# Side-chain changes in an antibody Fv against a MYB transcription factor

The target, a MYB transcription factor from malvids: MGAPKQKWTQEEESALKSGVIKHGPGKWRTILKDPEFSGVLYLRSNVDLKDKWRNMSVMANGWGSREKSRKCGCDLWTPSFF

The starting Fv, numbered sequentially along each chain: VH: EVQLVESGGGLVQPGGSLRLSCAASGFIFEIYHMHWVRQAPGKGLEWVGWIYTYEDLIDYADSVKGRFTISADTSKNTAYLQMNSLRAEDTAVYYCARSKMGLNYWGQGTLVTVSS VL: DIQMTQSPSSLSASVGDRVTITCRASQDIKISLAWYQQKPGKAPKLLIYSADNLKSGVPSRFSGSGSGTDFTLTISSLQPEDFATYYCQQSYSGRYTFGQGTKVEIK

The two are predicted to dock like this:
């Protein structure tokens, strides 16, 4: 019985991508504590970051845009925890 | 509007102490890392440390660790820099800055002069 | 600590010139690089974050590029208000470090 999740902003998506480039996927708490990203992502949980990253990775793999994946430094990466 | 205002700078003798304040407004204070950055006269920028009150986290540059203490009072939206055992090389303009994808807002700075 | 080395230390240029400033990190910092502009007696002002993202309100003649250890700030057509000192800064570690600065002077 939860409230509807807020949509991800472009700023939040950019912060998540930069955070994964910086710290690696799965380092969600480290990203949330980071001086660059904390003020952007502070309302998000570890699970929120994980789920969003999975959805962004599925969308990139689903339509085969390797160049978008390369820009984030996650080229050919598939999270093992999905 | 985001504003940061430093205060508390002045002349102090070597070995002395001084406390700087950074009064913040226009944003939720505790969700951003608040940084101290200094600049000696005619020199470049040097990061001093940051505080993140949402998680009670603090970090310092090695050059000031053990002598400087960063703190905050979230009820006053104010960060502090307590400087002890001051040395001539601590002479600088001290800025506070907020980080959000870079140090995106800076105060005007306050001058600290450490001289006999 | 991660050392940041800027080149050149200073340069002279005319209005309308293309200016390029480089910054090298002592280790791989991915894209965790910001650029700042500082005019005398003023606080630094953020121009670019995450290597190539222009901060809102910064003129489009400013651009950033690079990843890993080598980064570049470019001003495509220098304006009178662009004469200043420029700093790069790494945010890859929790302990930020700045380059020594590049002073851009009028010729």

Every structure and outcome here was computed by modelling the complex, and none was measured.

## Step 1: VL Ile31 to Leu

The predicted binding verdict on VL Ile31 to Leu was no real change. Both side chains rested against target Ile21 from CDR-L1, suggesting that this hydrophobic contact tolerated either shape. The starting Fv remained the working design.

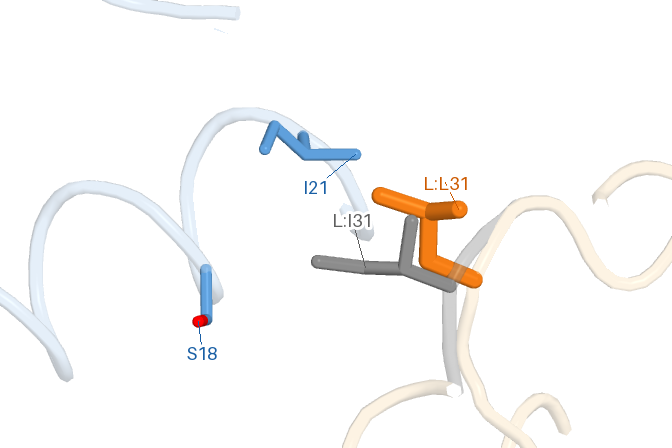
VL Ile31 to Leu beside target Ser18 and Ile21, with the old side chain gray, the new one orange and target residues blue. Each close-up shows one of several predicted models, with close polar atoms joined by dashes; some don't hold up in repeat predictions, and the text doesn't count them.

## Step 2: VH His33 to Val, VL Ser91 to Tyr

With VH His33 to Val and VL Ser91 to Tyr, predicted binding fell sharply. The histidine had hydrogen-bonded to target Ser38 and the Lys33 backbone, and the serine to target Glu36 and, through its backbone, Lys22. The variant could not be placed reliably, so neither lost polarity nor added bulk could be singled out.

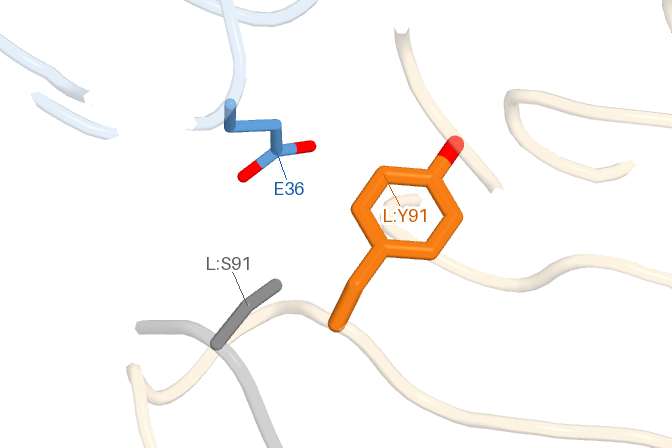
VL Ser91 to Tyr, shown with target Glu36.

## Step 3: VH Ile28 to Ala, VL Tyr92 to Asp

VH Ile28 to Ala with VL Tyr92 to Asp left predicted binding below the working design's. The alanine lost a faint contact with target Tyr42. The aspartate only grazed target Lys22, where the ring had lain, so opposite charges produced no salt bridge. VH Ile31 also lost its hold on target Gly39.

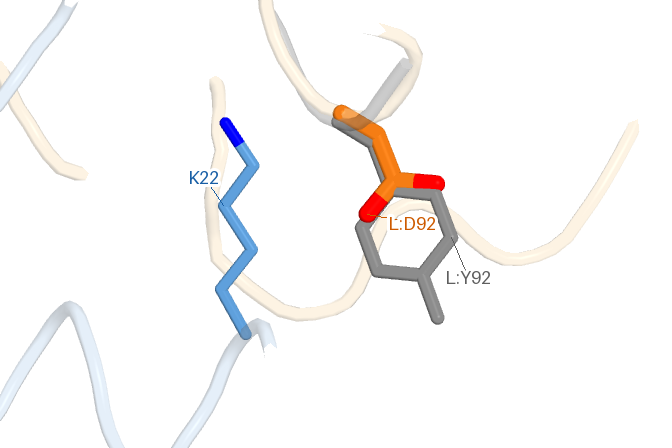
VL Tyr92 to Asp, shown with target Lys22.

## Step 4: VH Glu55 to Gly

Predicted affinity for the VH Glu55 to Gly variant went down. This CDR-H2 glutamate had formed a salt bridge with target Arg29, whereas glycine made no lasting contact. Losing the charge pair probably explained the drop, though added loop flexibility may have contributed.

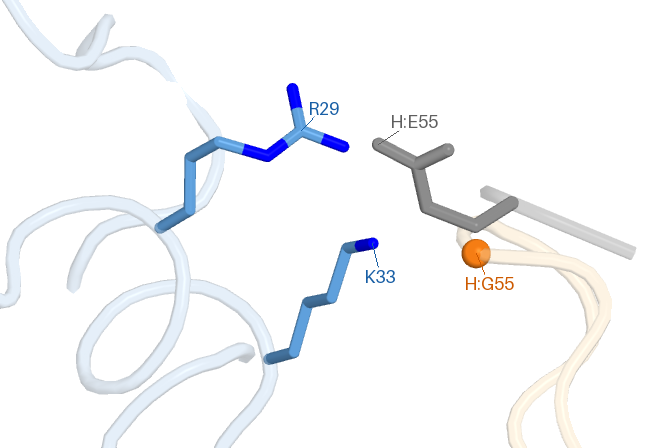
VH Glu55 to Gly, shown with target Arg29 and Lys33.

## Step 5: VH Tyr32 to Lys, VL Tyr92 to Arg

With VH Tyr32 to Lys and VL Tyr92 to Arg installed, the Fv was predicted to be an inferior binder. The lysine lost the tyrosine's contact with target Gly39, and the arginine traded packing against target Lys22 for a hydrogen bond to its backbone. New contacts with target Ser18 came alongside lost bonds from VH Ile31 and His33. Neither change was isolated.

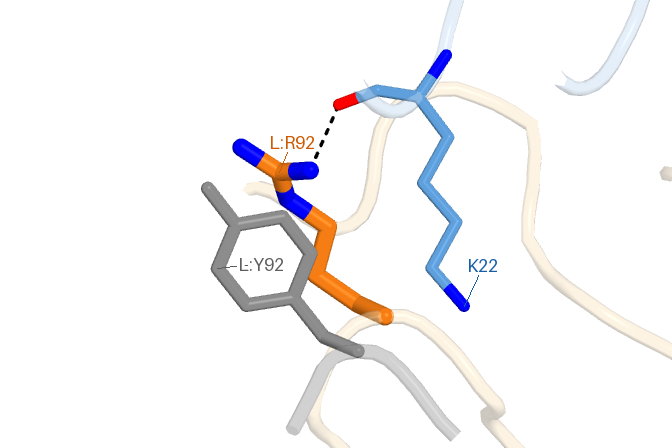
VL Tyr92 to Arg, shown with target Lys22.

## Step 6: VH His33 to Asn

Changing VH His33 to Asn lowered predicted affinity. Asparagine still met target Pro35 but lost the hydrogen bonds to target Ser38 and the Lys33 backbone. Polarity alone seemed insufficient at this CDR-H1 position, where the imidazole's reach and geometry probably mattered.

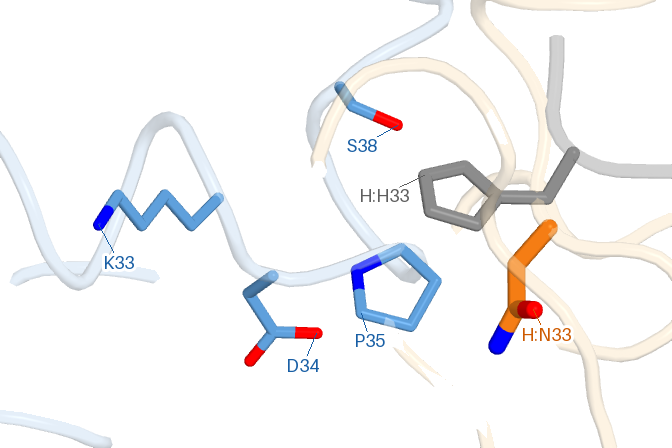
VH His33 to Asn, shown with target Lys33, Asp34, Pro35 and Ser38.

## Step 7: VH Ile31 to Val, VH Asp56 to Gly

For VH Ile31 to Val with VH Asp56 to Gly, the verdict was improved predicted binding. Valine kept the contact with target Tyr42 and the backbone bond to target Gly39, and its backbone gained a hydrogen bond to target Ser38. The smaller side chain may have let CDR-H1 settle better. VH position 56 had no steady contact either way, but an indirect effect remained possible. Both changes entered the working design.

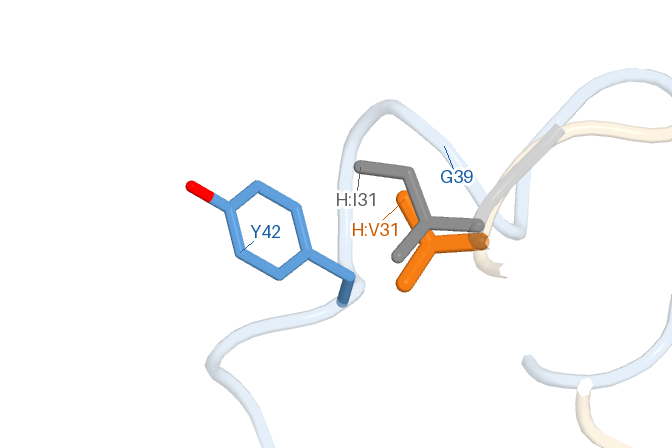
VH Ile31 to Val, shown with target Gly39 and Tyr42.

## Step 8: VH Ser99 to Asn, VL Ser91 to Tyr

What followed VH Ser99 to Asn and VL Ser91 to Tyr was a steep fall in predicted binding. The serines had hydrogen-bonded to the target's Pro35 backbone and Glu36, respectively. As in step 2, no trustworthy complex emerged. The shared tyrosine suggested crowding near target Glu36, although it was never tested alone.

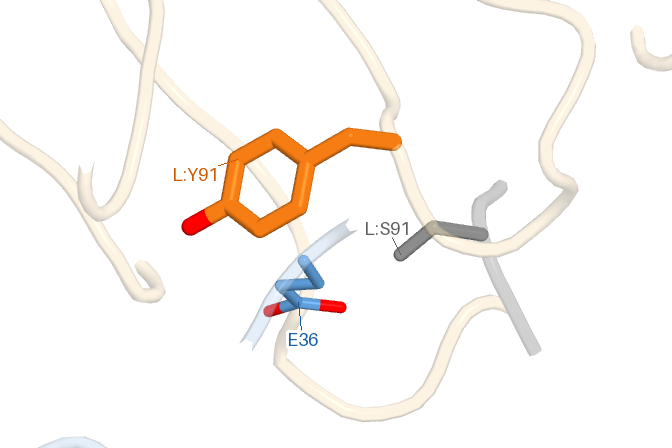
VL Ser91 to Tyr, shown with target Glu36.

## Step 9: VH Tyr32 to Lys

VH Tyr32 to Lys on its own raised predicted binding above the working design's. Where the ring had leaned on target Gly39, lysine hydrogen-bonded to its backbone, plausibly helped by glycine's lack of a side chain. The pose shifted: VH Tyr52 gained contacts with target Ser38 and Gly39, while VH Val31 lost its backbone bonds. The change was kept. Its different fate in step 5 may have reflected VL Arg92 or the earlier background.

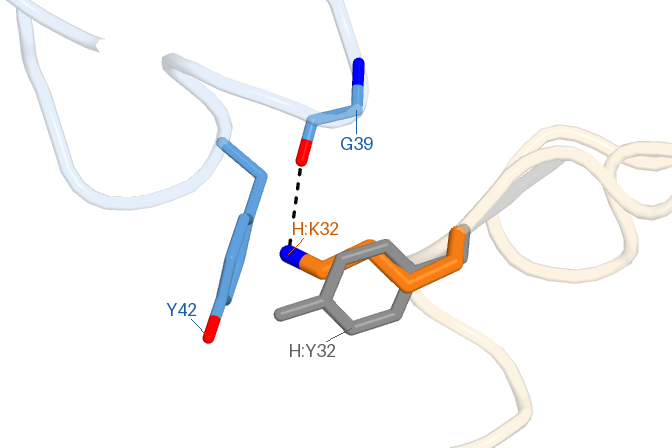
VH Tyr32 to Lys near target Gly39 and Tyr42, with the old binder superimposed on the new pose.

## Step 10: VH Trp50 to Phe, VH Tyr52 to Gln

Predicted affinity stayed about the same for VH Trp50 to Phe with VH Tyr52 to Gln. The smaller ring still covered target Pro35. Glutamine hydrogen-bonded to target Ser38 but gave up the tyrosine's packing. A salt bridge between VH Lys100 and target Glu11 appeared as VH Lys32 lost its bond, so gains and losses may have cancelled. The pair was not kept.

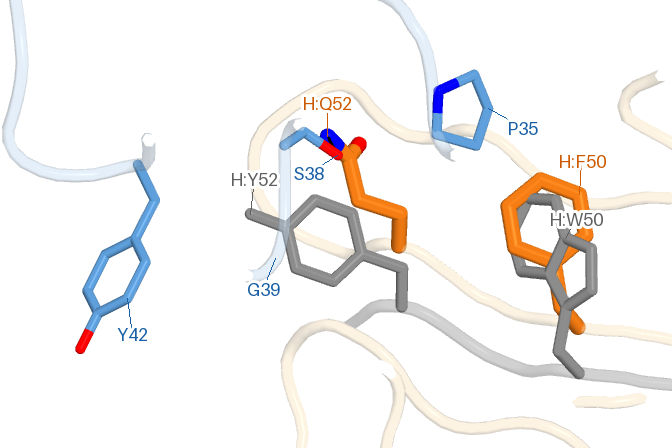
VH Tyr52 to Gln and Trp50 to Phe, shown with target Pro35, Ser38, Gly39 and Tyr42.

## Step 11: VL Lys30 to Ala, VL Ser50 to Thr

Carrying VL Lys30 to Ala and VL Ser50 to Thr, the Fv was modelled as a roughly equivalent binder. Alanine only brushed target Ile21, which the lysine had lain against, and threonine replaced a hydrogen bond to target Ser14 with packing. These contacts along the target helix appeared forgiving. The working design stood.

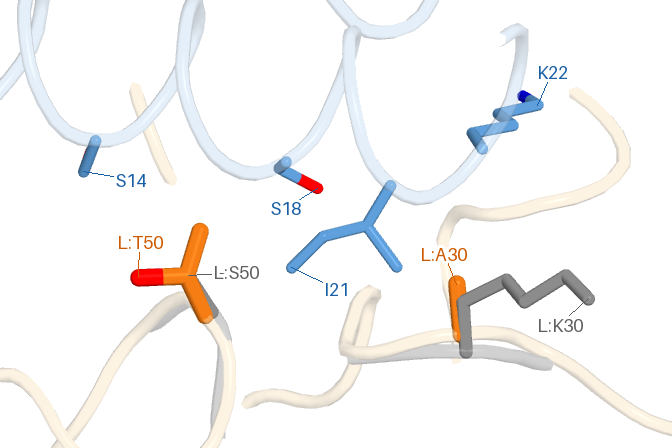
VL Ser50 to Thr and Lys30 to Ala, shown with target Ser14, Ser18, Ile21 and Lys22.

## Step 12: VH Tyr52 to His, VL Tyr49 to Phe

Together, VH Tyr52 to His and VL Tyr49 to Phe lowered predicted affinity. Histidine kept only a slight contact with target Ser38. In the VL framework, removing the hydroxyl removed a hydrogen bond to target Gln10, and the ring loosened from target Ser14. Either loss could have mattered.

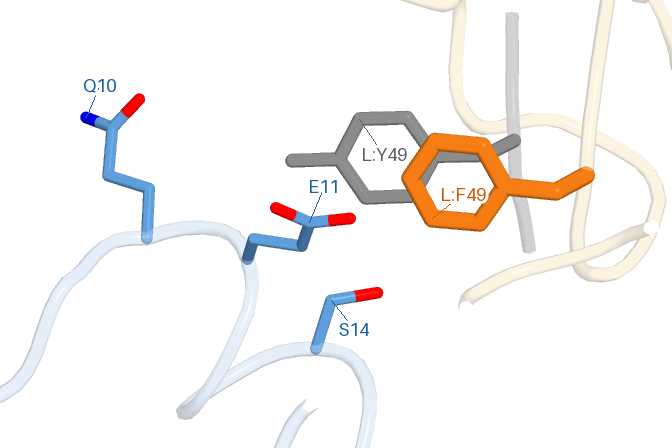
VL Tyr49 to Phe, shown with target Gln10, Glu11 and Ser14.

## Step 13: VL Ser91 to Arg, VL Tyr92 to Leu

The verdict on VL Ser91 to Arg with VL Tyr92 to Leu was much worse predicted binding. Arginine formed a salt bridge with target Glu36, but leucine lost the tyrosine's backbone bond and most of its contact with target Lys22. VH Lys32 and Tyr52 also lost hydrogen bonds. A larger CDR-L3 side chain may have unsettled the fit despite its favorable charge.

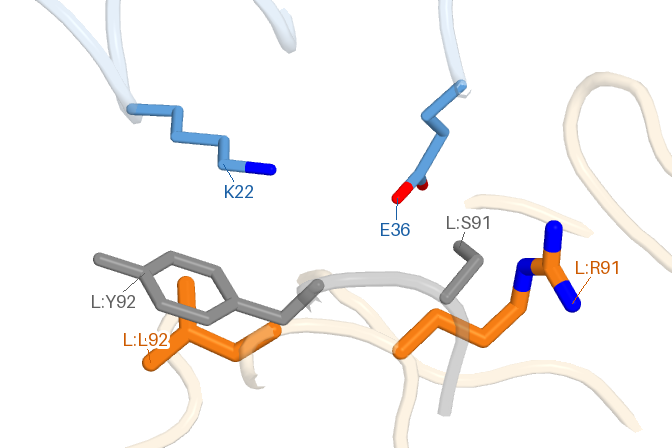
VL Ser91 to Arg and Tyr92 to Leu, shown with target Lys22 and Glu36.

## Step 14: VL Tyr49 to Phe, VL Ser91 to Asp

After VL Tyr49 to Phe and VL Ser91 to Asp, predicted binding dropped steeply. Phenylalanine held neither target Gln10 nor Ser14. Aspartate gained a backbone bond to target Lys22, but put a negative charge beside target Glu36 in place of serine's hydrogen bond. Repulsion may have compounded a general intolerance of larger residues here.

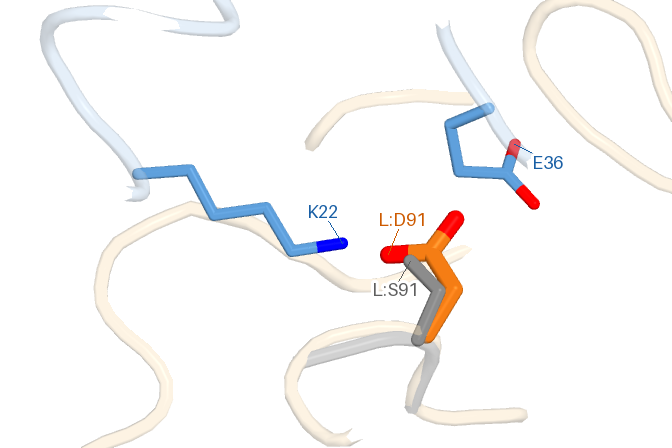
VL Ser91 to Asp near target Lys22 and Glu36, with the old binder superimposed on the new pose.

## Step 15: VL Ile31 to Val, VL Asn53 to Thr

VL Ile31 to Val with VL Asn53 to Thr left predicted binding level with the working design's. Valine preserved contact with target Ser18 and Ile21, echoing the tolerance in step 1. Threonine settled against target Gln10, which asparagine had only skimmed. The pair was set aside.

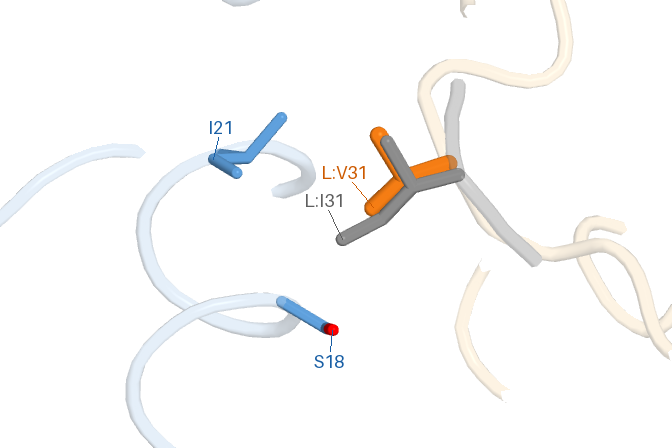
VL Ile31 to Val, shown with target Ser18 and Ile21.

## Step 16: VL Ser32 to Leu, VL Tyr92 to Phe

Predicted affinity fell far for VL Ser32 to Leu with VL Tyr92 to Phe. Leucine could not make serine's hydrogen bond to target Glu36 and lay against target Lys22, with which the phenylalanine kept little contact. The pose shifted, costing VH contacts with target Ser38, Gly39 and Tyr42. Losing either hydroxyl, or adding leucine's bulk, could have been responsible.

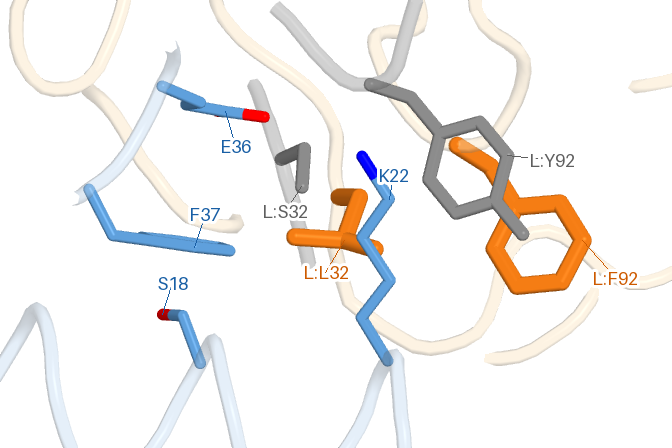
VL Ser32 to Leu and Tyr92 to Phe, shown with target Ser18, Lys22, Glu36 and Phe37.

## Step 17: VH Lys100 to Asp, VL Asn53 to Thr

With VH Lys100 to Asp and VL Asn53 to Thr installed, the Fv was predicted to be a superior binder. Aspartate gave up lysine's packing with target Glu11 and Val40 and placed a like charge near Glu11. Threonine, like asparagine, only grazed target Gln10 and Ser14. VH Lys32 drew closer to target Gly39, but the contacts did not explain the gain. Both changes joined the working design.

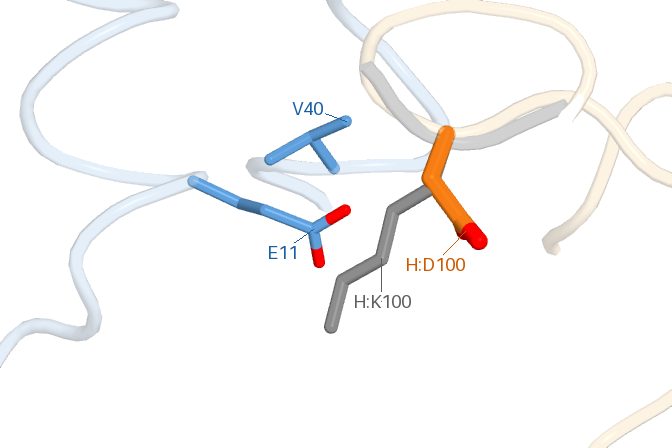
VH Lys100 to Asp, shown with target Glu11 and Val40.

## Step 18: VH Met101 to Val, VL Lys30 to Ile

Changing VH Met101 to Val and VL Lys30 to Ile greatly lowered predicted affinity. Methionine had reached from CDR-H3 to target Glu11, Ala15, Phe37 and Val40, whereas the shorter, branched valine missed Ala15 and Phe37. Isoleucine kept target Ile21 and added Lys22, though VL Ile31 and Tyr49 lost packing. An underfilled hydrophobic site was the likelier cause, but was not isolated.

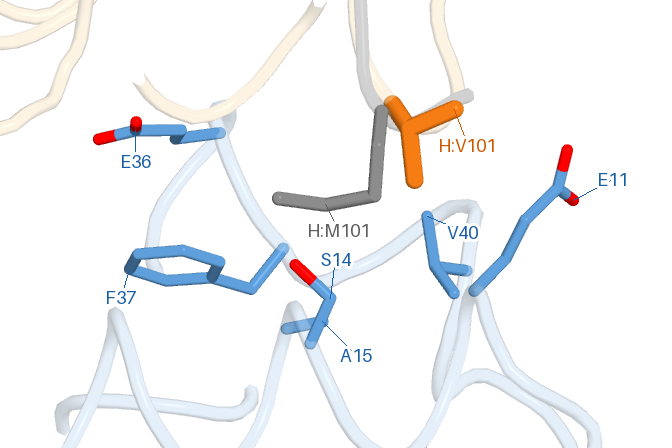
VH Met101 to Val, shown with target Glu11, Ser14, Ala15, Glu36, Phe37 and Val40.

## The resulting design and the target's preferences

The best design came from step 17 and carried VH Val31, Lys32, Gly56 and Asp100 with VL Thr53. Its interface was modelled confidently, and its predicted binding was far better than the starting Fv's.

Its sequence: VH: EVQLVESGGGLVQPGGSLRLSCAASGFIFEVKHMHWVRQAPGKGLEWVGWIYTYEGLIDYADSVKGRFTISADTSKNTAYLQMNSLRAEDTAVYYCARSDMGLNYWGQGTLVTVSS VL: DIQMTQSPSSLSASVGDRVTITCRASQDIKISLAWYQQKPGKAPKLLIYSADTLKSGVPSRFSGSGSGTDFTLTISSLQPEDFATYYCQQSYSGRYTFGQGTKVEIK

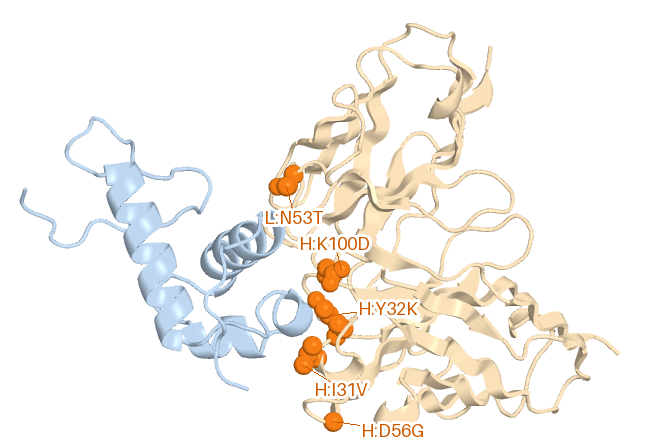
The whole final complex, with the target pale blue, the binder pale orange and side chains that differ from the start as orange spheres.

On the VH side, the predictions favored a long hydrophobic residue at 101 to reach target Ala15 and Phe37, histidine at 33 for target Pro35 and Ser38, and an aromatic ring at 50 over Pro35. They also favored lysine at 32 for the target Gly39 backbone, next to valine at 31 against target Tyr42. VH Glu55 seemed worth keeping, although its salt bridge was not among the final contacts.

On the VL side, they favored small hydroxyl side chains at 32 and 91 for target Glu36, tyrosine at 92 against target Lys22, and tyrosine at 49 beside target Ser14. VL position 31 accepted several aliphatic residues against target Ile21.

The predictions argued against enlarging the serines around target Glu36, replacing those VL tyrosines or shortening VH Met101, though this evidence came from paired changes. Charge alone was a poor guide, since a variant with a new salt bridge fared much worse and one with neighboring like charges fared better.